# Shaping a minibinder against a CHC2-type zinc finger protein

The target, a zinc finger CHC2-type domain-containing protein from Lachnospiraceae: MFTLLQENVITIWKDKEDLNLNIFKEVKSAVSVKDAAIFYGMNLNRNGLCQCPFHNDKTPSLKVDIRYYCFGCGATGDVVDFVGKLFSLPPLAAANKIANDFGLDCGVLSPHKQSSKPTKQNSIILQKNNEYQIQRAFDLYVRDALFSLHEYREKLRMFKQNYAPTMEQGLDNCHPLFEEALMNLDRIDWMIDELTFGYRDEQINFINTYKGEIENVKRRNEELN

The starting minibinder, 63 residues long: MKVSPDMTFQEVLDLAEDVIRQSVKDNPELRGLRPGSKPYYKLKRKVYKRLMKELRELREARR

Folding the sequences together gives this model.
């Protein structure tokens, strides 16, 4: 489990640029605008229409199928454009959101720095986007934290092996790096286990309590590189 | 859980960890002692020093 998790993190960082070229095709073939509309909380009537989220629509005027078009405001496009307008995302980020939300094995998510004004405010959809962005940021933080903890653990294991005192020296005169390993290895193992096997609420509690230690580990890794 | 006169430093350290784990298992008052805490680290050092004392006594007795 430890090795597989670390390999997943490394693979995601290495492969993000190569996967971008195919993600639009994969998402469009797997997810219709109708699928996305239902998933993101829109109610379709018996005629296949819903309220348009892109203008102040009092009556259902948005037709959704493979594509969308609004008879009220003229908004139209594919599923990537639909989710992009819905969540104020650029096309690549919208495609990655769809891939992640629908469980497609085709997206590598780049750090998202896009900021733009919503074209139409819908409080339910905007609240769901905020919750998604918060959860996504948390998931990326956990993955980054686990990478840093595993990196430090491997350094501590090397210190324990390479700087072990002789039997005559004992613990009282041991190398500072060996003492660091003896002091910290059990705690780092515990932190890794809590973040790896914890349920979401346990991970949240752990991060809220131990964020300072995680940041200290990152800083120590930089000092030791 | 006994010290042997031929044990390496690593083997003594590993034995100290086993002694602590067994002690926590056997003694309810120690169940709050978490691996990676400062009190746990200090206990580990004390157990190691005691095992080293026993090891030195066994080696001296073999002379």
């Amino acid at each position: 489990m430890f090795t597989l998790l670390q390999e997943n993190v490394i693979t995601i960082w290495k492969d993000k640029e190569d996967l971008n070229l195919n993600i639009f095709k994969e998402v469009k073939s797997a997810v219709s605008v109708k699928d996305a509309a239902i998933f993101y909380g829109m109610n379709l009537n018996r005629n296949g229409l819903c309220q348009c989220p892109f203008h102040n629509d009092k009556t259902p005027s948005l037709k959704v199928d493979i594509r969308y078009y609004c008879f009220g405001c003229g908004a139209t496009g594919d599923v990537v454009d639909f989710v992009g307008k819905l969540f104020s995302l650029p096309p690549l980020a919208a495609a990655n959101k769809i891939a992640n939300d629908f469980g497609l094995d085709c997206g590598v998510l780049s750090p998202h720095k896009q900021s733009s004004k919503p074209t139409k405010q819908n409080s339910i959809i905007l609240q769901k986007n905020n919750e998604y962005q918060i959860q996504r940021a948390f998931d990326l933080y956990v993955r980054d934290a686990l990478f840093s903890l595993h990196e430090y653990r491997e350094k501590l294991r090397m210190f324990k092996q390479n700087y072990a005192p002789t039997m005559e020296q004992g613990l009282d005169n041991c190398h500072p790096l060996f003492e660091e390993a003896l002091m910290n290895l059990d705690r780092i193992d515990w932190m890794i286990d809590e973040l790896t096997f914890g349920y979401r609420d346990e991970q949240i509690n752990f991060i809220n309590t131990y964020k300072g230690e995680i940041e200290n580990v990152k800083r120590r890794n930089e000092e030791l590189n | 859980m006994k010290v042997s006169p031929d044990m390496t430093f690593q083997e003594v350290l590993d034995l100290a960890e086993d002694v602590i784990r067994q002690s926590v298992k056997d003694n309810p008052e120690l169940r709050g002692l978490r691996p990676g805490s400062k009190p746990y680290y200090k206990l580990k050092r004390k157990v190691y020093k005691r095992l080293m004392k026993e090891l030195r006594e066994l080696r001296e007795a073999r002379r």

The site spanned a target loop containing P165, M167, L171 and D172, and a helix running through F178, E179, L182 and D186. The binder approached it with helices 1 and 3. Below, every residue numbered above 63 is the target's.

All structures and outcomes here were computed, and none was measured in an experiment. Each design was made from, and compared with, the template, meaning the best design up to then.

## The faces of binder helices 1 and 3

The first design combined R45→Q, K49→N and M52→F, and it scored below the template. R45 and K49 had formed salt bridges with target D172, while M52 lay against M167. The variant could not be placed reliably, but neutral amides cannot form salt bridges, which may explain the loss.

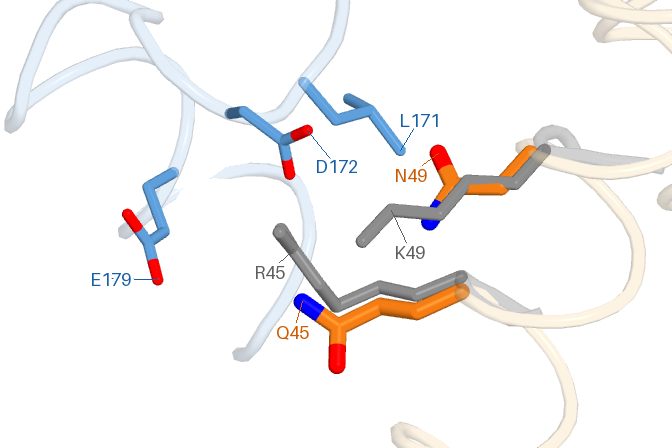
R45→Q and K49→N overlaid on the template's pose, with old side chains gray, new ones orange, and target L171, D172 and E179 blue. In every panel, a dashed line is a polar contact in that particular model; the text follows the consensus of the predictions, so the two can differ.

With Q10→L, R21→K and Y40→F, the modelled interface improved. Q10 had only grazed the target, whereas leucine settled against K160, Q161 and A164, probably suiting the carbon-rich parts of those side chains. F40 rested more fully on D186 than tyrosine had, and position 21 made no lasting contact either way. All three replacements entered the template, their separate shares unknown.

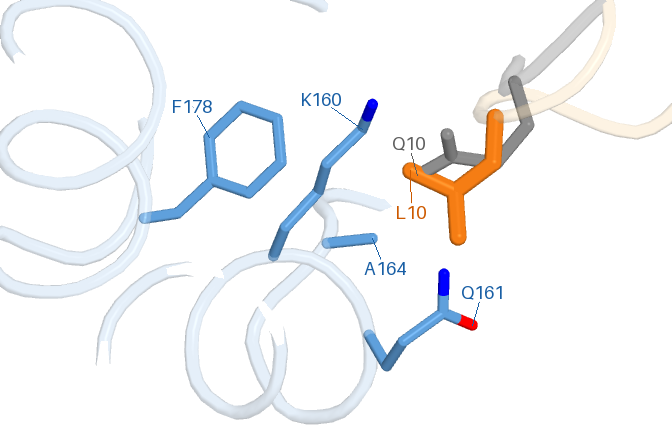
Q10→L beside target K160, Q161, A164 and F178.

L13→I, D14→I and L43→F gave a far poorer predicted binder, with no dependable pose. L13 had touched target L182, D14 had paired with K160, and L43 had lacked a steady partner. Removing the charge opposite K160 was one plausible cost.

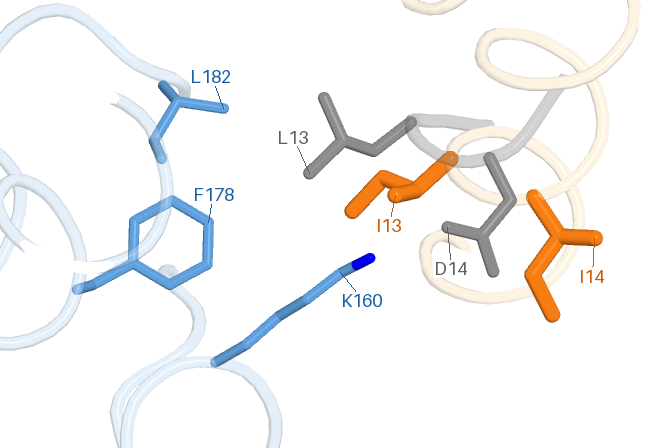
L13→I and D14→I overlaid on the template's pose, near target K160, F178 and L182.

For F9→A, K44→E and R45→N, the predicted effect was strongly negative. The F9 ring had nestled between the target loop and F178, a space alanine is too small to fill. K44 and R45 had paired with D186 and D172, so the replacements also reversed one complementary charge and removed another. With the new placement uncertain, these likely costs could not be separated.

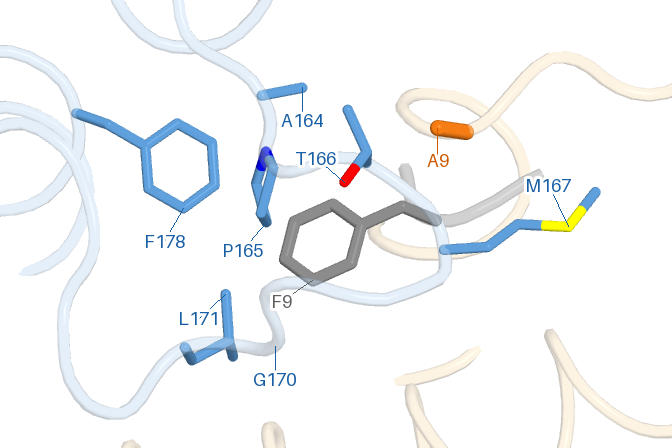
F9→A among target P165, M167, L171 and F178.

A design carrying E17→Y, P35→K and Y41→I scored below the template. E17 had sat near the like-charged target D186, on which P35 rested. Y41 had hydrogen-bonded to E179 while covering L182 and M183, a double role isoleucine cannot play. That loss may have mattered, though no trustworthy pose emerged.

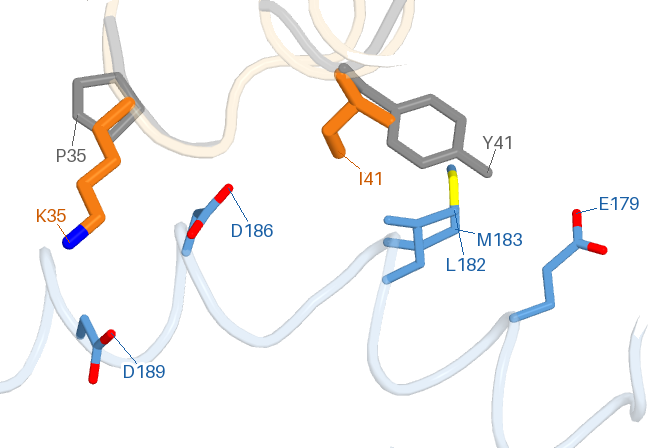
P35→K and Y41→I near target E179, L182, M183 and D186.

L13→I and L55→N produced a far better predicted binder, which became the template. Local contacts explained little: I13 touched L182 more lightly than leucine had, and N55 stayed against M167. Elsewhere, F9 reached T166, K49 reached L171, the G36 backbone bonded to D186, and E17 no longer sat close to D186, although R45 lost a hydrogen bond to the L171 backbone. The benefit may have come from a subtle resettling.

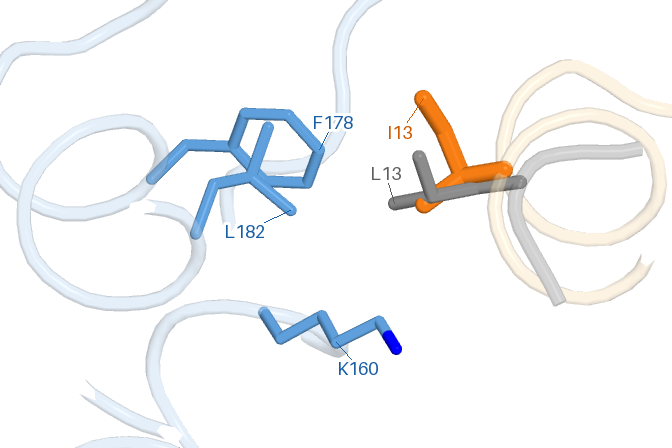
L13→I beside target K160, F178 and L182.

## The binder loop and the acidic side of the site

After I20→A, R34→F and P39→N, the modelled interface deteriorated. R34 had brushed target Y210, and F34 instead lay against W190. However, neighboring P35 lost both its contact with D186 and its backbone hydrogen bond to R187, perhaps outweighing the new aromatic contact. Positions 20 and 39 had no steady target partners before or after.

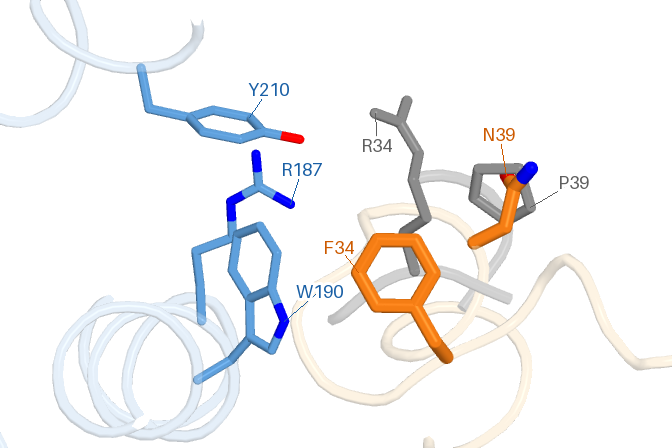
R34→F and P39→N with target R187, W190 and Y210.

The predicted effect of R45→L with K49→R was negative. R45 had rested on target L171 and bridged to both D172 and E179, whereas leucine merely skimmed L171. Y41 also lost its hydrogen bond to E179. Because R49 kept the lysine's contacts, the missing charge at 45 seemed the likelier cause.

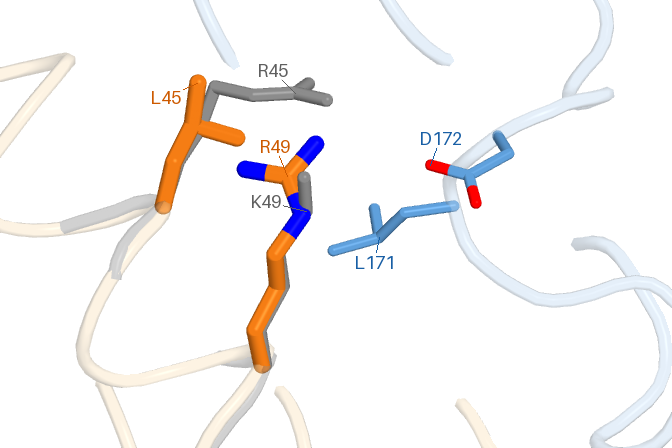
R45→L and K49→R near target L171 and D172, with the template overlaid on the new pose.

## The pocket around target P165 and F178

Pairing F9→L with L10→R gave a design that scored far below the template and could not be positioned with confidence. F9 had filled the pocket between the loop and F178, with L10 alongside on K160, Q161, A164 and F178. Leucine probably filled less space than the ring, while arginine would bring a positive charge toward K160.

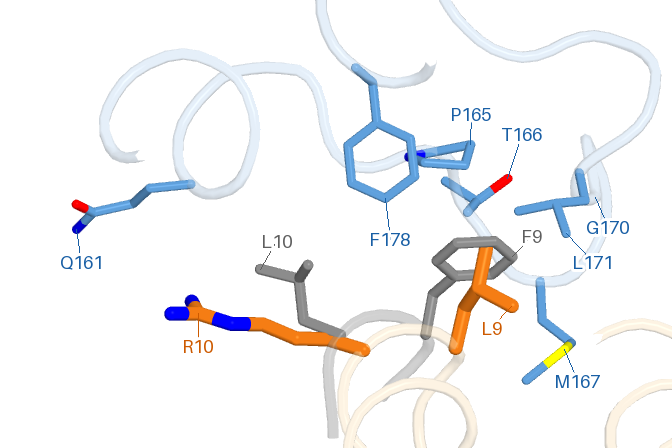
F9→L and L10→R among target Q161, P165, M167, L171 and F178.

F9→I, L10→F and D14→K made a much poorer predicted binder, again without a reliable pose. The design shrank the pocket residue, enlarged its neighbor, and exchanged the acidic partner of target K160 for a like charge. Any of these could have contributed.

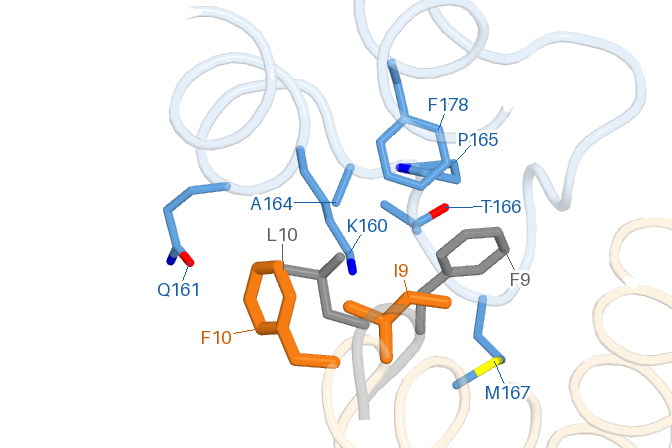
F9→I and L10→F near target K160, A164, P165 and F178.

With L10→Q, F40→W and K49→R, the modelled interface deteriorated sharply. Glutamine made only glancing contact with K160 and A164, where leucine had fitted closely, supporting a nonpolar preference there. W40 gained a hydrogen bond to D186, but the binder shifted, position 49 left L171, and R45 lost its salt bridge to D172.

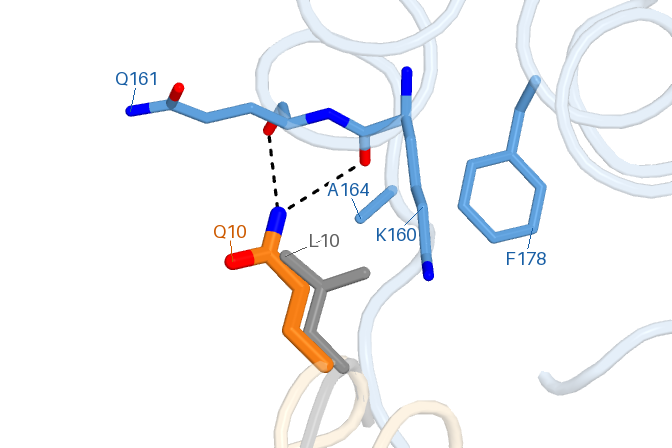
L10→Q beside target K160, Q161, A164 and F178.

The design with F9→T and I13→M scored below the template. Threonine hydrogen-bonded to the backbone of target P165 and M167 but gave up the ring's contacts with G170, L171 and F178. In a shifted pose, the longer M13 lay against F178 and L182. These gains apparently compensated only in part.

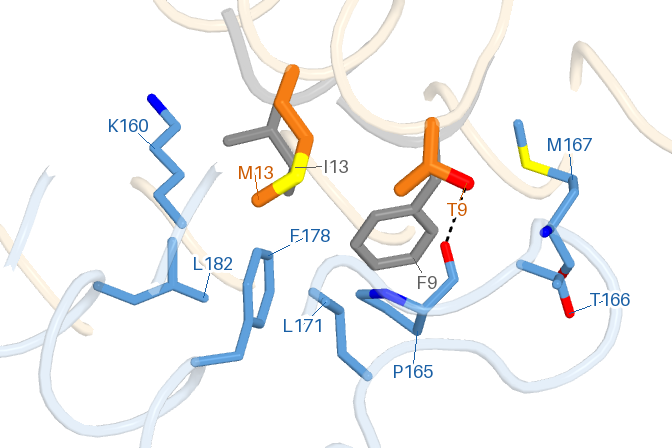
F9→T and I13→M among target P165, M167, F178 and L182.

## Binder helix 3 along target L171 and M167

Y48→R and R59→P had a strongly negative predicted effect. Tyrosine had spanned target L171 and L182, while arginine kept only L182. Proline lost the faint contact R59 had made with M167 and, lacking a backbone amide hydrogen, may also have disturbed helix 3.

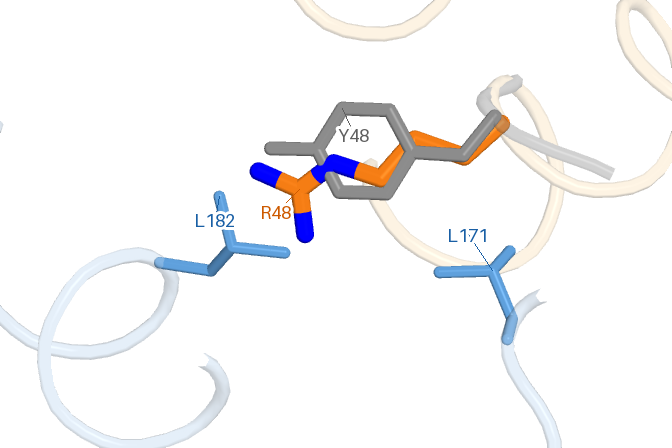
Y48→R beside target L171 and L182.

R45→V and N55→L together scored far below the template. Short, uncharged valine lost the salt bridges to D172 and E179 and scarcely reached L171, while position 55 stayed on M167. The binder moved, and Y41 lost its bond to E179, as it had with leucine at 45. R45 may therefore have helped hold this helix in place.

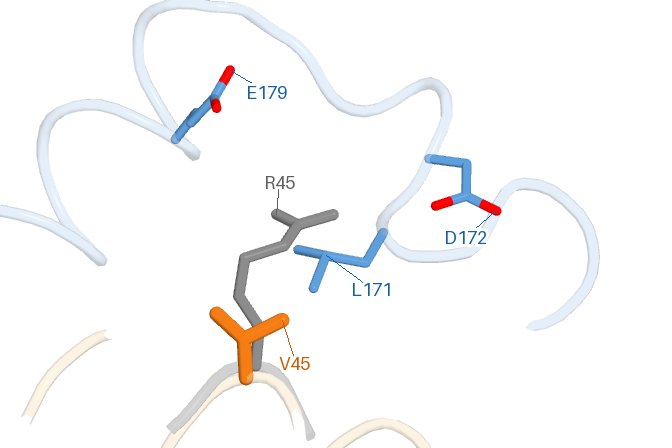
R45→V near target L171, D172 and E179.

L43→F and M52→L yielded a better predicted binder, and both were carried forward. Leucine lay against target M167 as methionine had, position 43 still lacked a steady target contact, and the G36 bond to D186 disappeared. The contacts did not explain the gain. Since L13→I and L43→F had now each appeared in an improved design, D14→I became the main suspect in the earlier design combining all three.

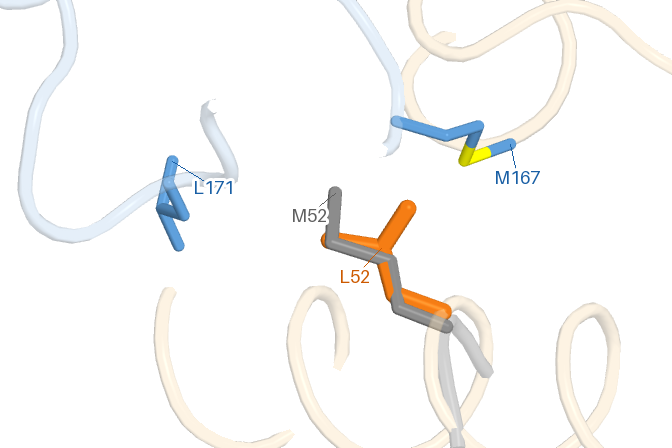
M52→L beside target M167 and L171.

## The two flanks, at target P165 and D186

The predicted effect of T8→V, F9→V and L10→A was strongly negative. Position 8 still only brushed M167. V9 retained P165, T166 and M167 but fell short of G170, L171 and F178, and A10 kept just a trace of contact with A164. Nonpolar character seemed insufficient here without enough bulk.

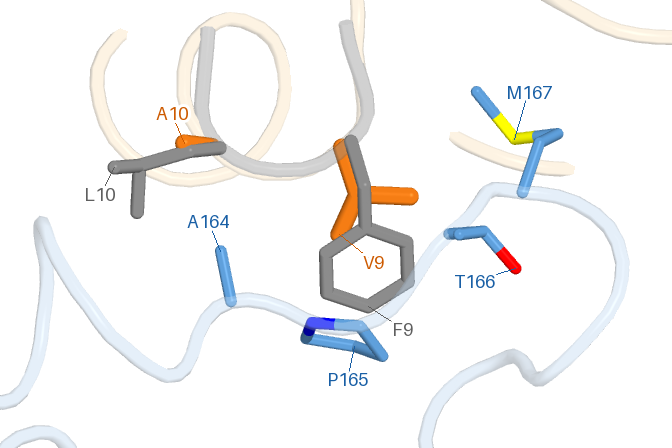
F9→V and L10→A near target A164, P165, T166 and M167, with the template overlaid on the new pose.

After R34→I and K44→H, the modelled interface deteriorated greatly. Position 34 touched R187 and W190 only lightly in either form. K44 had made a salt bridge with D186 and a hydrogen bond to the L182 backbone, whereas histidine, shorter and mostly neutral, offered only a hydrogen bond to D186. That exchange seemed the likelier cause, and Y41 also lost hold of E179.

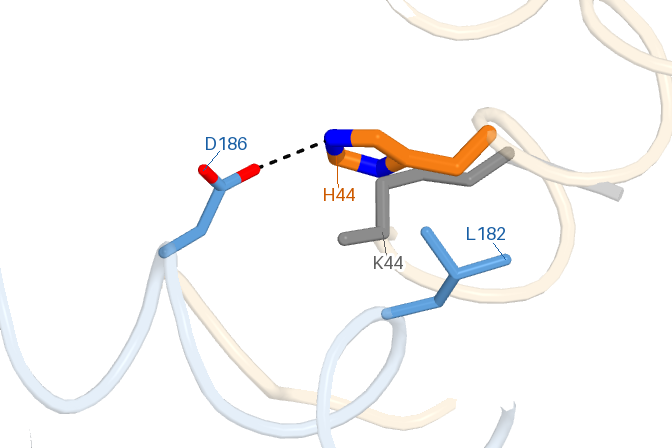
K44→H beside target L182 and D186.

## The interface as a whole

The best design carried Q10→L, L13→I, R21→K, Y40→F, L43→F, M52→L and L55→N. It scored far above the start, and its interface was predicted with confidence.

Its sequence: MKVSPDMTFLEVIDLAEDVIKQSVKDNPELRGLRPGSKPFYKFKRKVYKRLLKENRELREARR

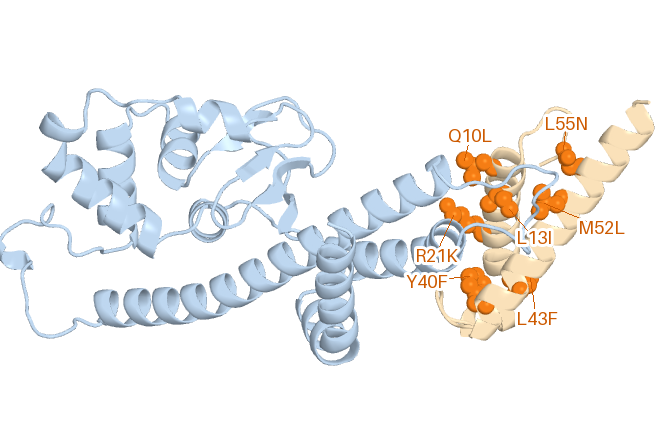
The final complex, with the target pale blue, the binder pale orange, and side chains that differ from the start as orange spheres.

Replacements always came in groups, so preferences at single positions remained inferences. On binder helix 1, the predictions favored an aromatic ring at 9 between the target loop and F178, leucine at 10 against Q161 and A164, and an acid at 14 facing K160. In the binder loop, they favored keeping P35 against D186 and R187.

On helix 3, they favored tyrosines at 41 and 48 over target L171, L182 and M183, with Y41 also bonding to E179. Long positive side chains at 44, 45 and 49 matched the acidic D186, E179 and D172, and a nonpolar residue at 52 met M167. The predictions disfavored designs that shrank F9, made position 10 small or polar, removed the charge at 14, 44 or 45, replaced either tyrosine, or put proline late in helix 3.